Binder replacements against 2-hydroxychromene-2-carboxylate isomerase

A tyrosine stood out at this site on 2-hydroxychromene-2-carboxylate isomerase from Pseudomonadota, amid smaller hydrophobic residues, glycines, lysines and an aspartate. The binder was a 64-residue minibinder with two helices. All structures and binding outcomes here were computed, and none was measured.

Target sequence: MPEVIDFYFSFRSPYSYLAVPGAIEIQNRYNVDINFRPVLPQALRNPAFFKAANREKVDYILMDWTRRAELLNMPHAWPSPDPVVQNMETFEIATEQPYIYTLIYLGIEANRQRKGLEFAKEVSSLIWGGTKDWHQGGKLALATVKSGLDYYAMEKAVKETSLYEAELSHNHQDHNACGHSGVPTFVYKGEPFFGQDRLDSLCFQLEKDSLRTETEEETL

Starting binder: KRIFSKEELEEMKEGFFKLKDVLLEIIEENKDNEDFDDIDHDELTTFVIKIANEFMKKMMELEQ

A model of the two together, with the target as the first chain:
Amino acid sequence: MPEVIDFYFSFRSPYSYLAVPGAIEIQNRYNVDINFRPVLPQALRNPAFFKAANREKVDYILMDWTRRAELLNMPHAWPSPDPVVQNMETFEIATEQPYIYTLIYLGIEANRQRKGLEFAKEVSSLIWGGTKDWHQGGKLALATVKSGLDYYAMEKAVKETSLYEAELSHNHQDHNACGHSGVPTFVYKGEPFFGQDRLDSLCFQLEKDSLRTETEEETL
Amino acid sequence: KRIFSKEELEEMKEGFFKLKDVLLEIIEENKDNEDFDDIDHDELTTFVIKIANEFMKKMMELEQ
């Protein structure tokens, strides 16, 4: 039985987007099952993060994620629209959030169908990869279909929100319990690995635990 | 026995998504073409996307 790694992910996190190819590579290289666990963005989950005293931290992230994307050779642009409706001058968060909950619930449903990483790959690339108006023209539907999923069935399913709200709450509880509530976070045997730039540490631990699958280079 | 091999199914998926891109391009290129005046651009686009969804459902059934 593969070891399970919990992958806490936000559709509004540029670093979560940047971690997805590495997560897929880990699942391919090691005898692990990566469990995709969407969570609310910090703007909604921890609004105190977006105080004026933290503007330098926010400004750093806004600058740094693009150079990390370049290093990783990943397409990158801030989403248009932003999955969270927020005034970035004042940090005020709109009462109405038309995008983020739908993305989360679709992500939870995708993972229930064992296609969480495929969904994360196609949909976060759509959102963060430079597509203008990703929310229109059926672009989300196409990304979902490309993930191997039935978008229209899933769109109906997520209208019954109670199951998805419960799973989201469960994801938050386990995320908080792991000792680090940031994203992206990979949790392996109870130990958190925070950041798209900590996957090398995770791989080091997986090698120490002898979880590397037999590769074509080693078996042939 | 399966009608299509796993490799054939993957080729069909890849080929379909390339075809879908071409169809969407044709729809965009013809938005001002009078021969298309009886169907709007958004309806054609939606139809292609719905067909892509049904195609993927069929591919998943055949993979079992």

Binder residues are numbered up to 64, and every higher number here belongs to the target. Initially, Phe17 and Lys20 on the first helix lay against Val145/Lys146 and Leu142, respectively. On the second, Ile49 met Gly138 and Leu142, Lys50 met Tyr152, Met56 met Val145 and Gly148, and Lys57 formed a salt bridge with Asp150. Asn53 touched Val145 and Tyr152 and hydrogen-bonded to Asp150 and the Tyr151 backbone. Each variant was built on the reference, meaning the best design so far, and compared with it.

(1) Carrying p.Glu43Lys, p.Lys50Arg and p.Asn53Thr, the modelled complex appeared less stable than the reference. Position 43 made no lasting contact, Arg50 left Tyr152, and the shorter Thr53 kept only Val145. The binder shifted, bringing Thr46 to Gly137 and Ile49 to Lys139. Losing both Asn53 hydrogen bonds may have contributed.

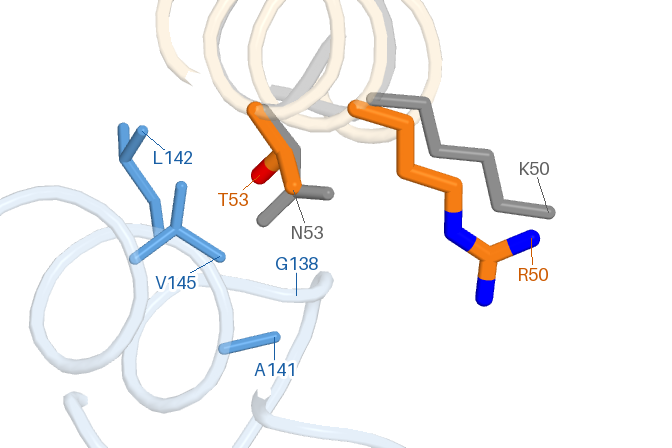
Replacements p.Asn53Thr and p.Lys50Arg near Leu142 and Val145, with the old binder overlaid on the new pose, old side chains gray, new ones orange and target residues blue. Dashes in these pictures mark polar contacts in a single prediction; a bond that most other predictions lack is treated as absent in the text.

(2) Modeling suggested that, upon p.Glu11Lys, the binder roughly retained its affinity. Neither side chain at this first-helix position engaged the target, which probably explained the indifference to charge reversal. The reference stayed.

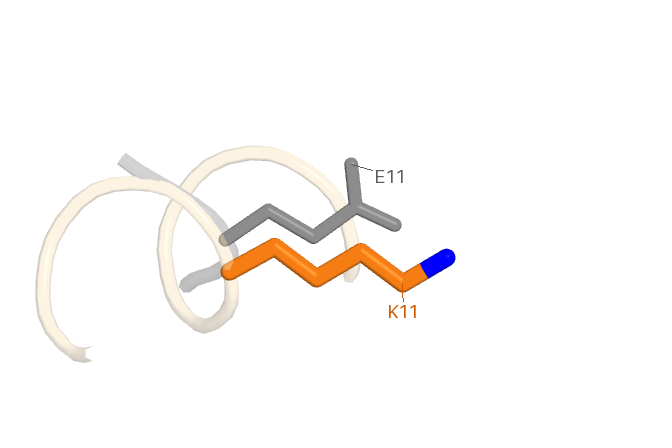
Replacement p.Glu11Lys, with no target residue close enough to draw.

(3) For the p.Phe17Tyr, p.Ile49Tyr and p.Asn53Ser variant, predicted binding deteriorated sharply. The binder could not be placed reliably, so its new contacts were unknown. Two hydrophobic contact residues had acquired hydroxyl-bearing rings, and serine was perhaps too short to replace the asparagine's bonds.

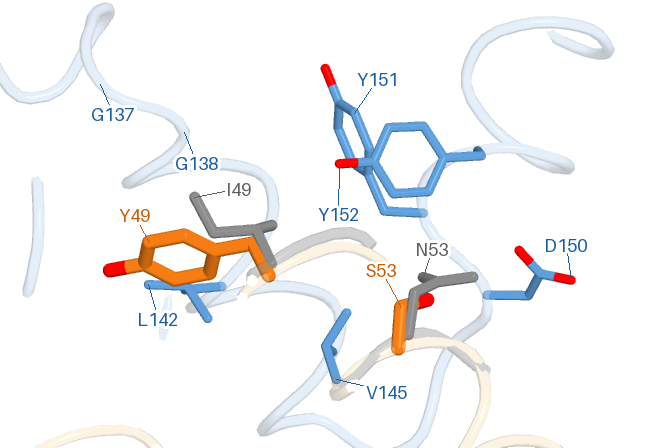
Replacements p.Ile49Tyr and p.Asn53Ser overlaid on the earlier pose, near Leu142, Asp150 and Tyr152.

(4) My guess from the model was that p.Leu24Glu, p.Ile49Asp and p.Lys50Met greatly weakened binding. No dependable pose emerged. Leu24 had grazed Leu142 and Ile49 had rested on it, so carboxylates beside that nonpolar surface were plausibly costly. The effect of changing the Tyr152 partner at 50 could not be separated.

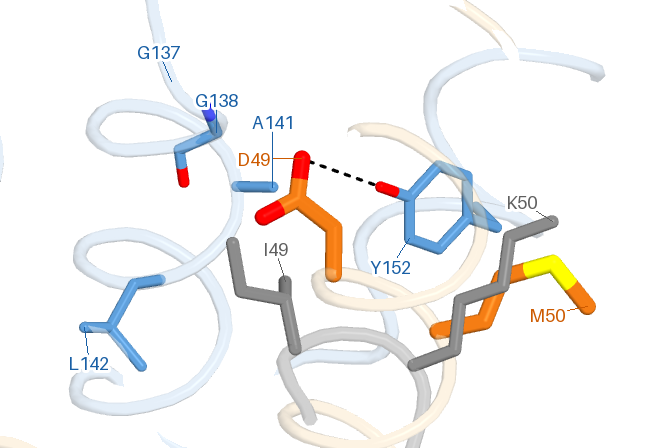
Replacements p.Ile49Asp and p.Lys50Met near Gly138, Leu142 and Tyr152.

(5) Together, p.Lys50Arg, p.Met60Gln and p.Glu61Lys left predicted binding about unchanged. Arg50 stayed on Tyr152, and position 61 remained out of contact. Where Met60 had only brushed Lys115 and Gly148, Gln60 hydrogen-bonded to the Gly148 backbone, while Met56 lost that glycine. The exchange may have balanced out, and it was not kept.

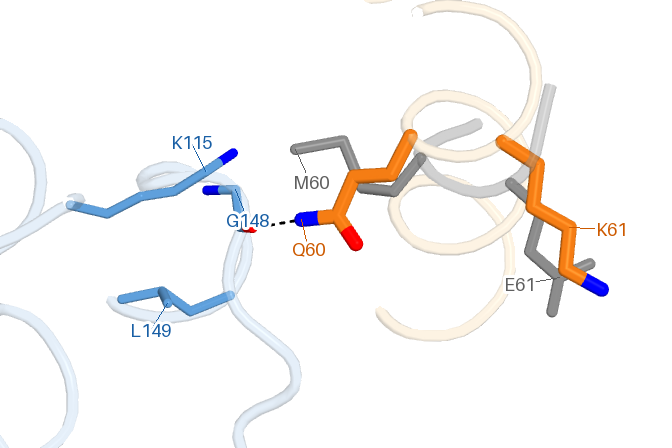
Replacements p.Met60Gln and p.Glu61Lys near Lys115 and Gly148.

(6) With p.Lys20Arg, p.Asn53Arg and p.Met56Phe, the computed complex appeared far less stable than the reference. Its arrangement was uncertain. All three positions had touched Leu142 or Val145, and all grew bulkier, so crowding was a possible cause.

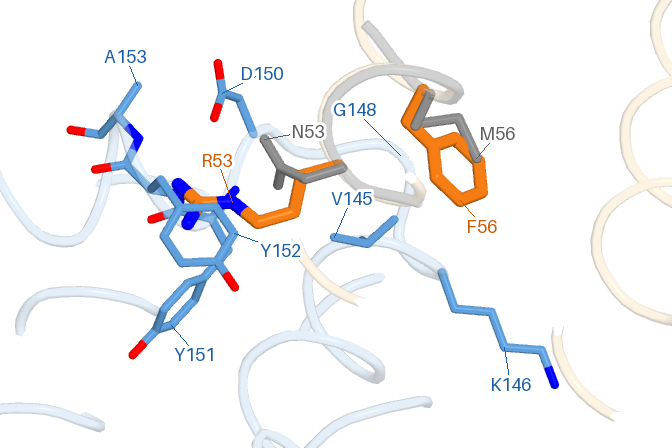
Replacements p.Asn53Arg and p.Met56Phe overlaid on the earlier pose, near Val145, Gly148 and Asp150.

(7) Modeling suggested that, upon p.Phe17Met, p.Ala52Ile and p.Asn53Arg, the binder lost much of its affinity. Again no pose was trustworthy. The ring over Val145 and Lys146 was gone, and position 52, previously at the fringe of Leu142 and Val145, was enlarged. Arginine could in principle pair with Asp150, but neither variant carrying it at 53 suggested a benefit.

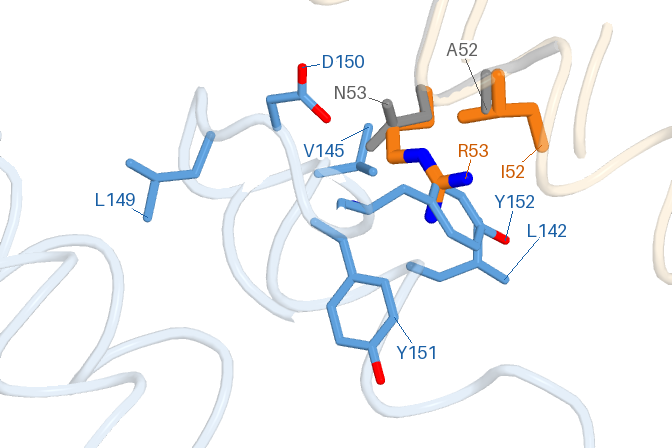
Replacements p.Asn53Arg and p.Ala52Ile overlaid on the earlier pose, near Leu142, Val145 and Asp150.

(8) For the p.Phe17Arg, p.Ile49Ser and p.Ala52Leu variant, binding probably deteriorated severely, and the model settled on no clear placement. Arginine would have brought positive charge near Lys146, and serine would have offered Leu142 little nonpolar surface. Either could have mattered.

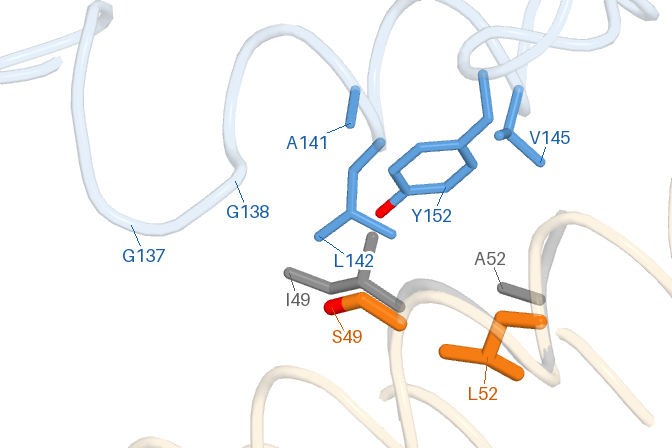
Replacements p.Ile49Ser and p.Ala52Leu overlaid on the earlier pose, near Leu142, Val145 and Tyr152.

(9) My guess from the model was that p.Ala52Leu alone left binding much as it was. Leucine reached Val145 more fully than alanine had, while Met56 lost Gly148. It was not adopted, but its tolerance pointed to positions 17 and 49 as likelier causes of the preceding loss.

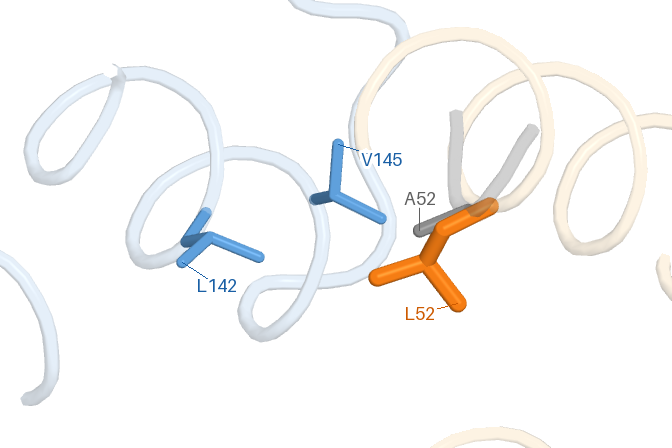
Replacement p.Ala52Leu near Leu142 and Val145.

(10) By itself, p.Phe17His markedly weakened predicted binding. No credible pose remained. The smaller, more polar ring presumably could not replace phenylalanine against Val145 and the aliphatic stem of Lys146.

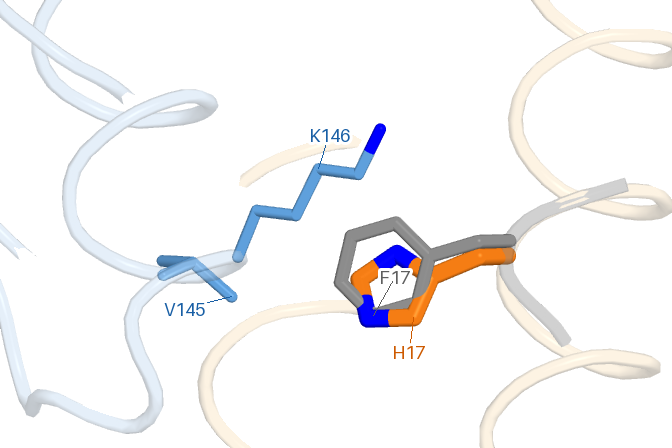
Replacement p.Phe17His overlaid on the earlier pose, near Val145 and Lys146.

(11) Carrying p.Lys58Val, the modelled complex appeared more stable, and this variant became the reference. Neither residue at this second-helix position held a target contact, and Phe17 even lost Val145. The contacts did not explain the gain.

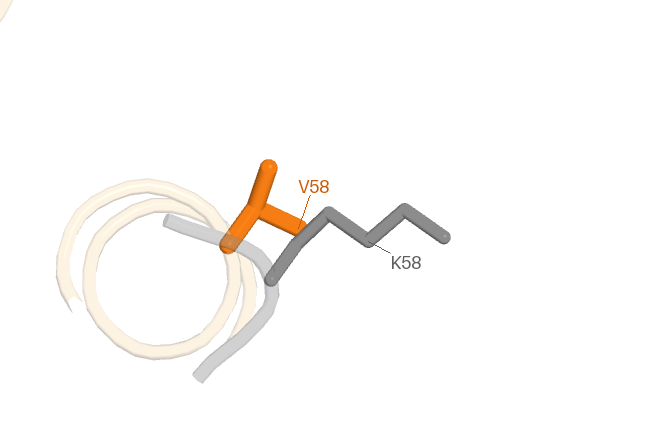
Replacement p.Lys58Val, with no target residue close enough to draw.

(12) Modeling suggested that, upon p.Asn53Thr alone, the binder lost a great deal of affinity. Threonine kept Val145 but gave up Tyr152 and the bonds to Asp150 and Tyr151. The binder slid much as in variant 1, drawing Lys20 off Leu142 and Lys50 off Tyr152. In this background, the asparagine seemed to hold the helix in register.

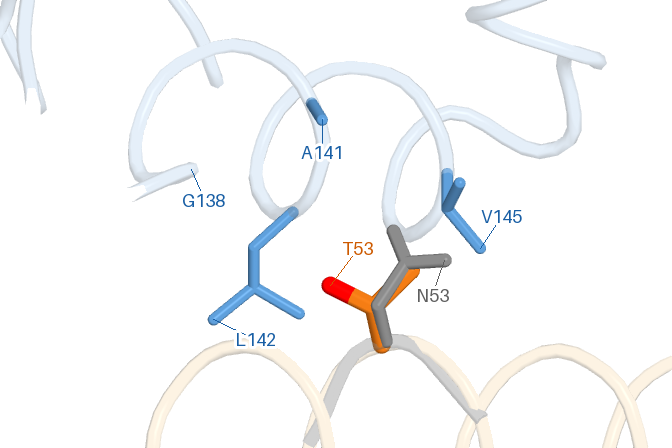
Replacement p.Asn53Thr near Leu142 and Val145, with the old binder overlaid on the new pose.

(13) For the p.Ile3Pro, p.Lys20Met and p.Asn53Thr variant, predicted binding improved greatly, and it became the reference. Pro3 lay in a loop without target contact. Met20 took over the packing on Leu142, and Thr53 rested on Asp150 without the asparagine's hydrogen bonds. Phe17 gained Leu142 and Val145, and Glu14 formed a salt bridge with Lys146. Meanwhile Ile49 left Gly138, Met56 left Gly148 and Lys57 stopped packing on Asp150. Uncharged methionine plausibly suited Leu142 better than lysine, but its effect was not separated from that of Pro3.

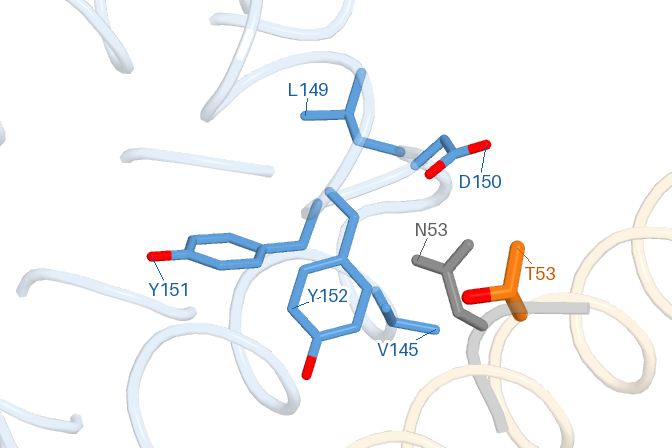
Replacement p.Asn53Thr near Val145, Asp150 and Tyr152.

(14) My guess from the model was that p.Thr46Phe, p.Ile49Val and p.Ala52Met weakened binding. Phe46 met Tyr152 as threonine had. Val49, one carbon shorter, kept Ala141 and Tyr152 but lost Leu142, which Met52 now reached. That new contact may not have compensated, and the reference stayed.

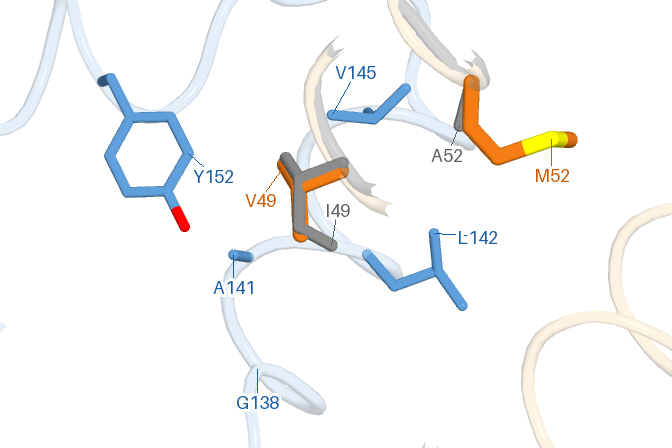
Replacements p.Ile49Val and p.Ala52Met near Ala141, Leu142 and Tyr152.

(15) Together, p.Phe17Trp, p.Thr45Tyr and p.Met60Thr weakened predicted binding. Trp17 kept Leu142 and Lys146 but lost Val145, and the Glu14 salt bridge disappeared. Tyr45 settled against Gly137, which threonine had only skimmed, while Thr60 gave up methionine's contact with Gly148. The losses apparently outweighed the gain.

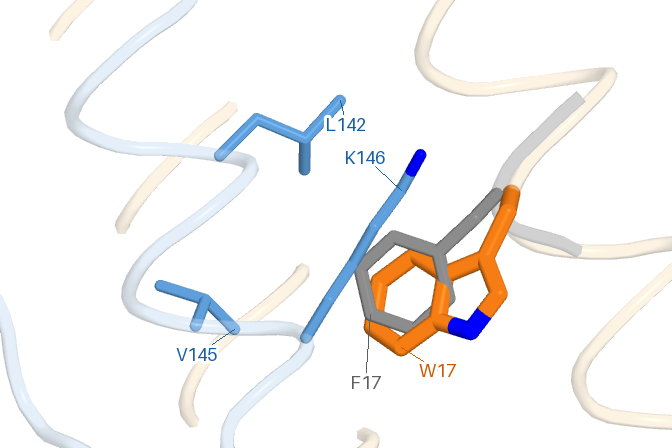
Replacement p.Phe17Trp near Leu142, Val145 and Lys146.

The best design was variant 13, carrying p.Ile3Pro, p.Lys20Met, p.Asn53Thr and p.Lys58Val. It had a confidently modelled interface and was predicted to bind far better than the starting binder.

Final binder: KRPFSKEELEEMKEGFFKLMDVLLEIIEENKDNEDFDDIDHDELTTFVIKIATEFMKVMMELEQ

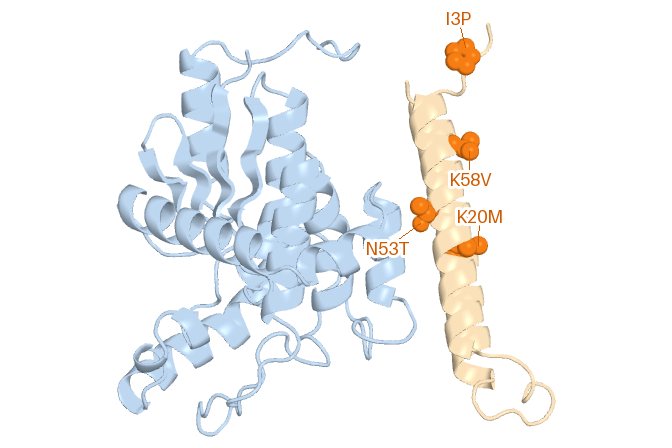
The final complex, with the target pale blue, the binder pale orange and side chains that differ from the start as orange spheres.

The predictions favored hydrophobic cover for the target's Leu142 and Val145, supplied by binder Phe17, Met20, Leu24, Ile49 and Met56. Around that core, Glu14 paired with Lys146, Thr46 and Ile49 met Tyr152, and Met60 lay on Gly148. Position 53, facing Asp150, depended on context: asparagine was preferred in the earlier background, and threonine did well only alongside Pro3 and Met20. Val58 was favored for reasons the contacts left open.

The predictions argued against histidine at 17. Every other variant that changed Phe17 or Ile49 also fared worse, as did those with arginine at 53, although each carried several replacements. The favored approach was to keep phenylalanine at 17 and isoleucine at 49, and to avoid added charge beside Leu142.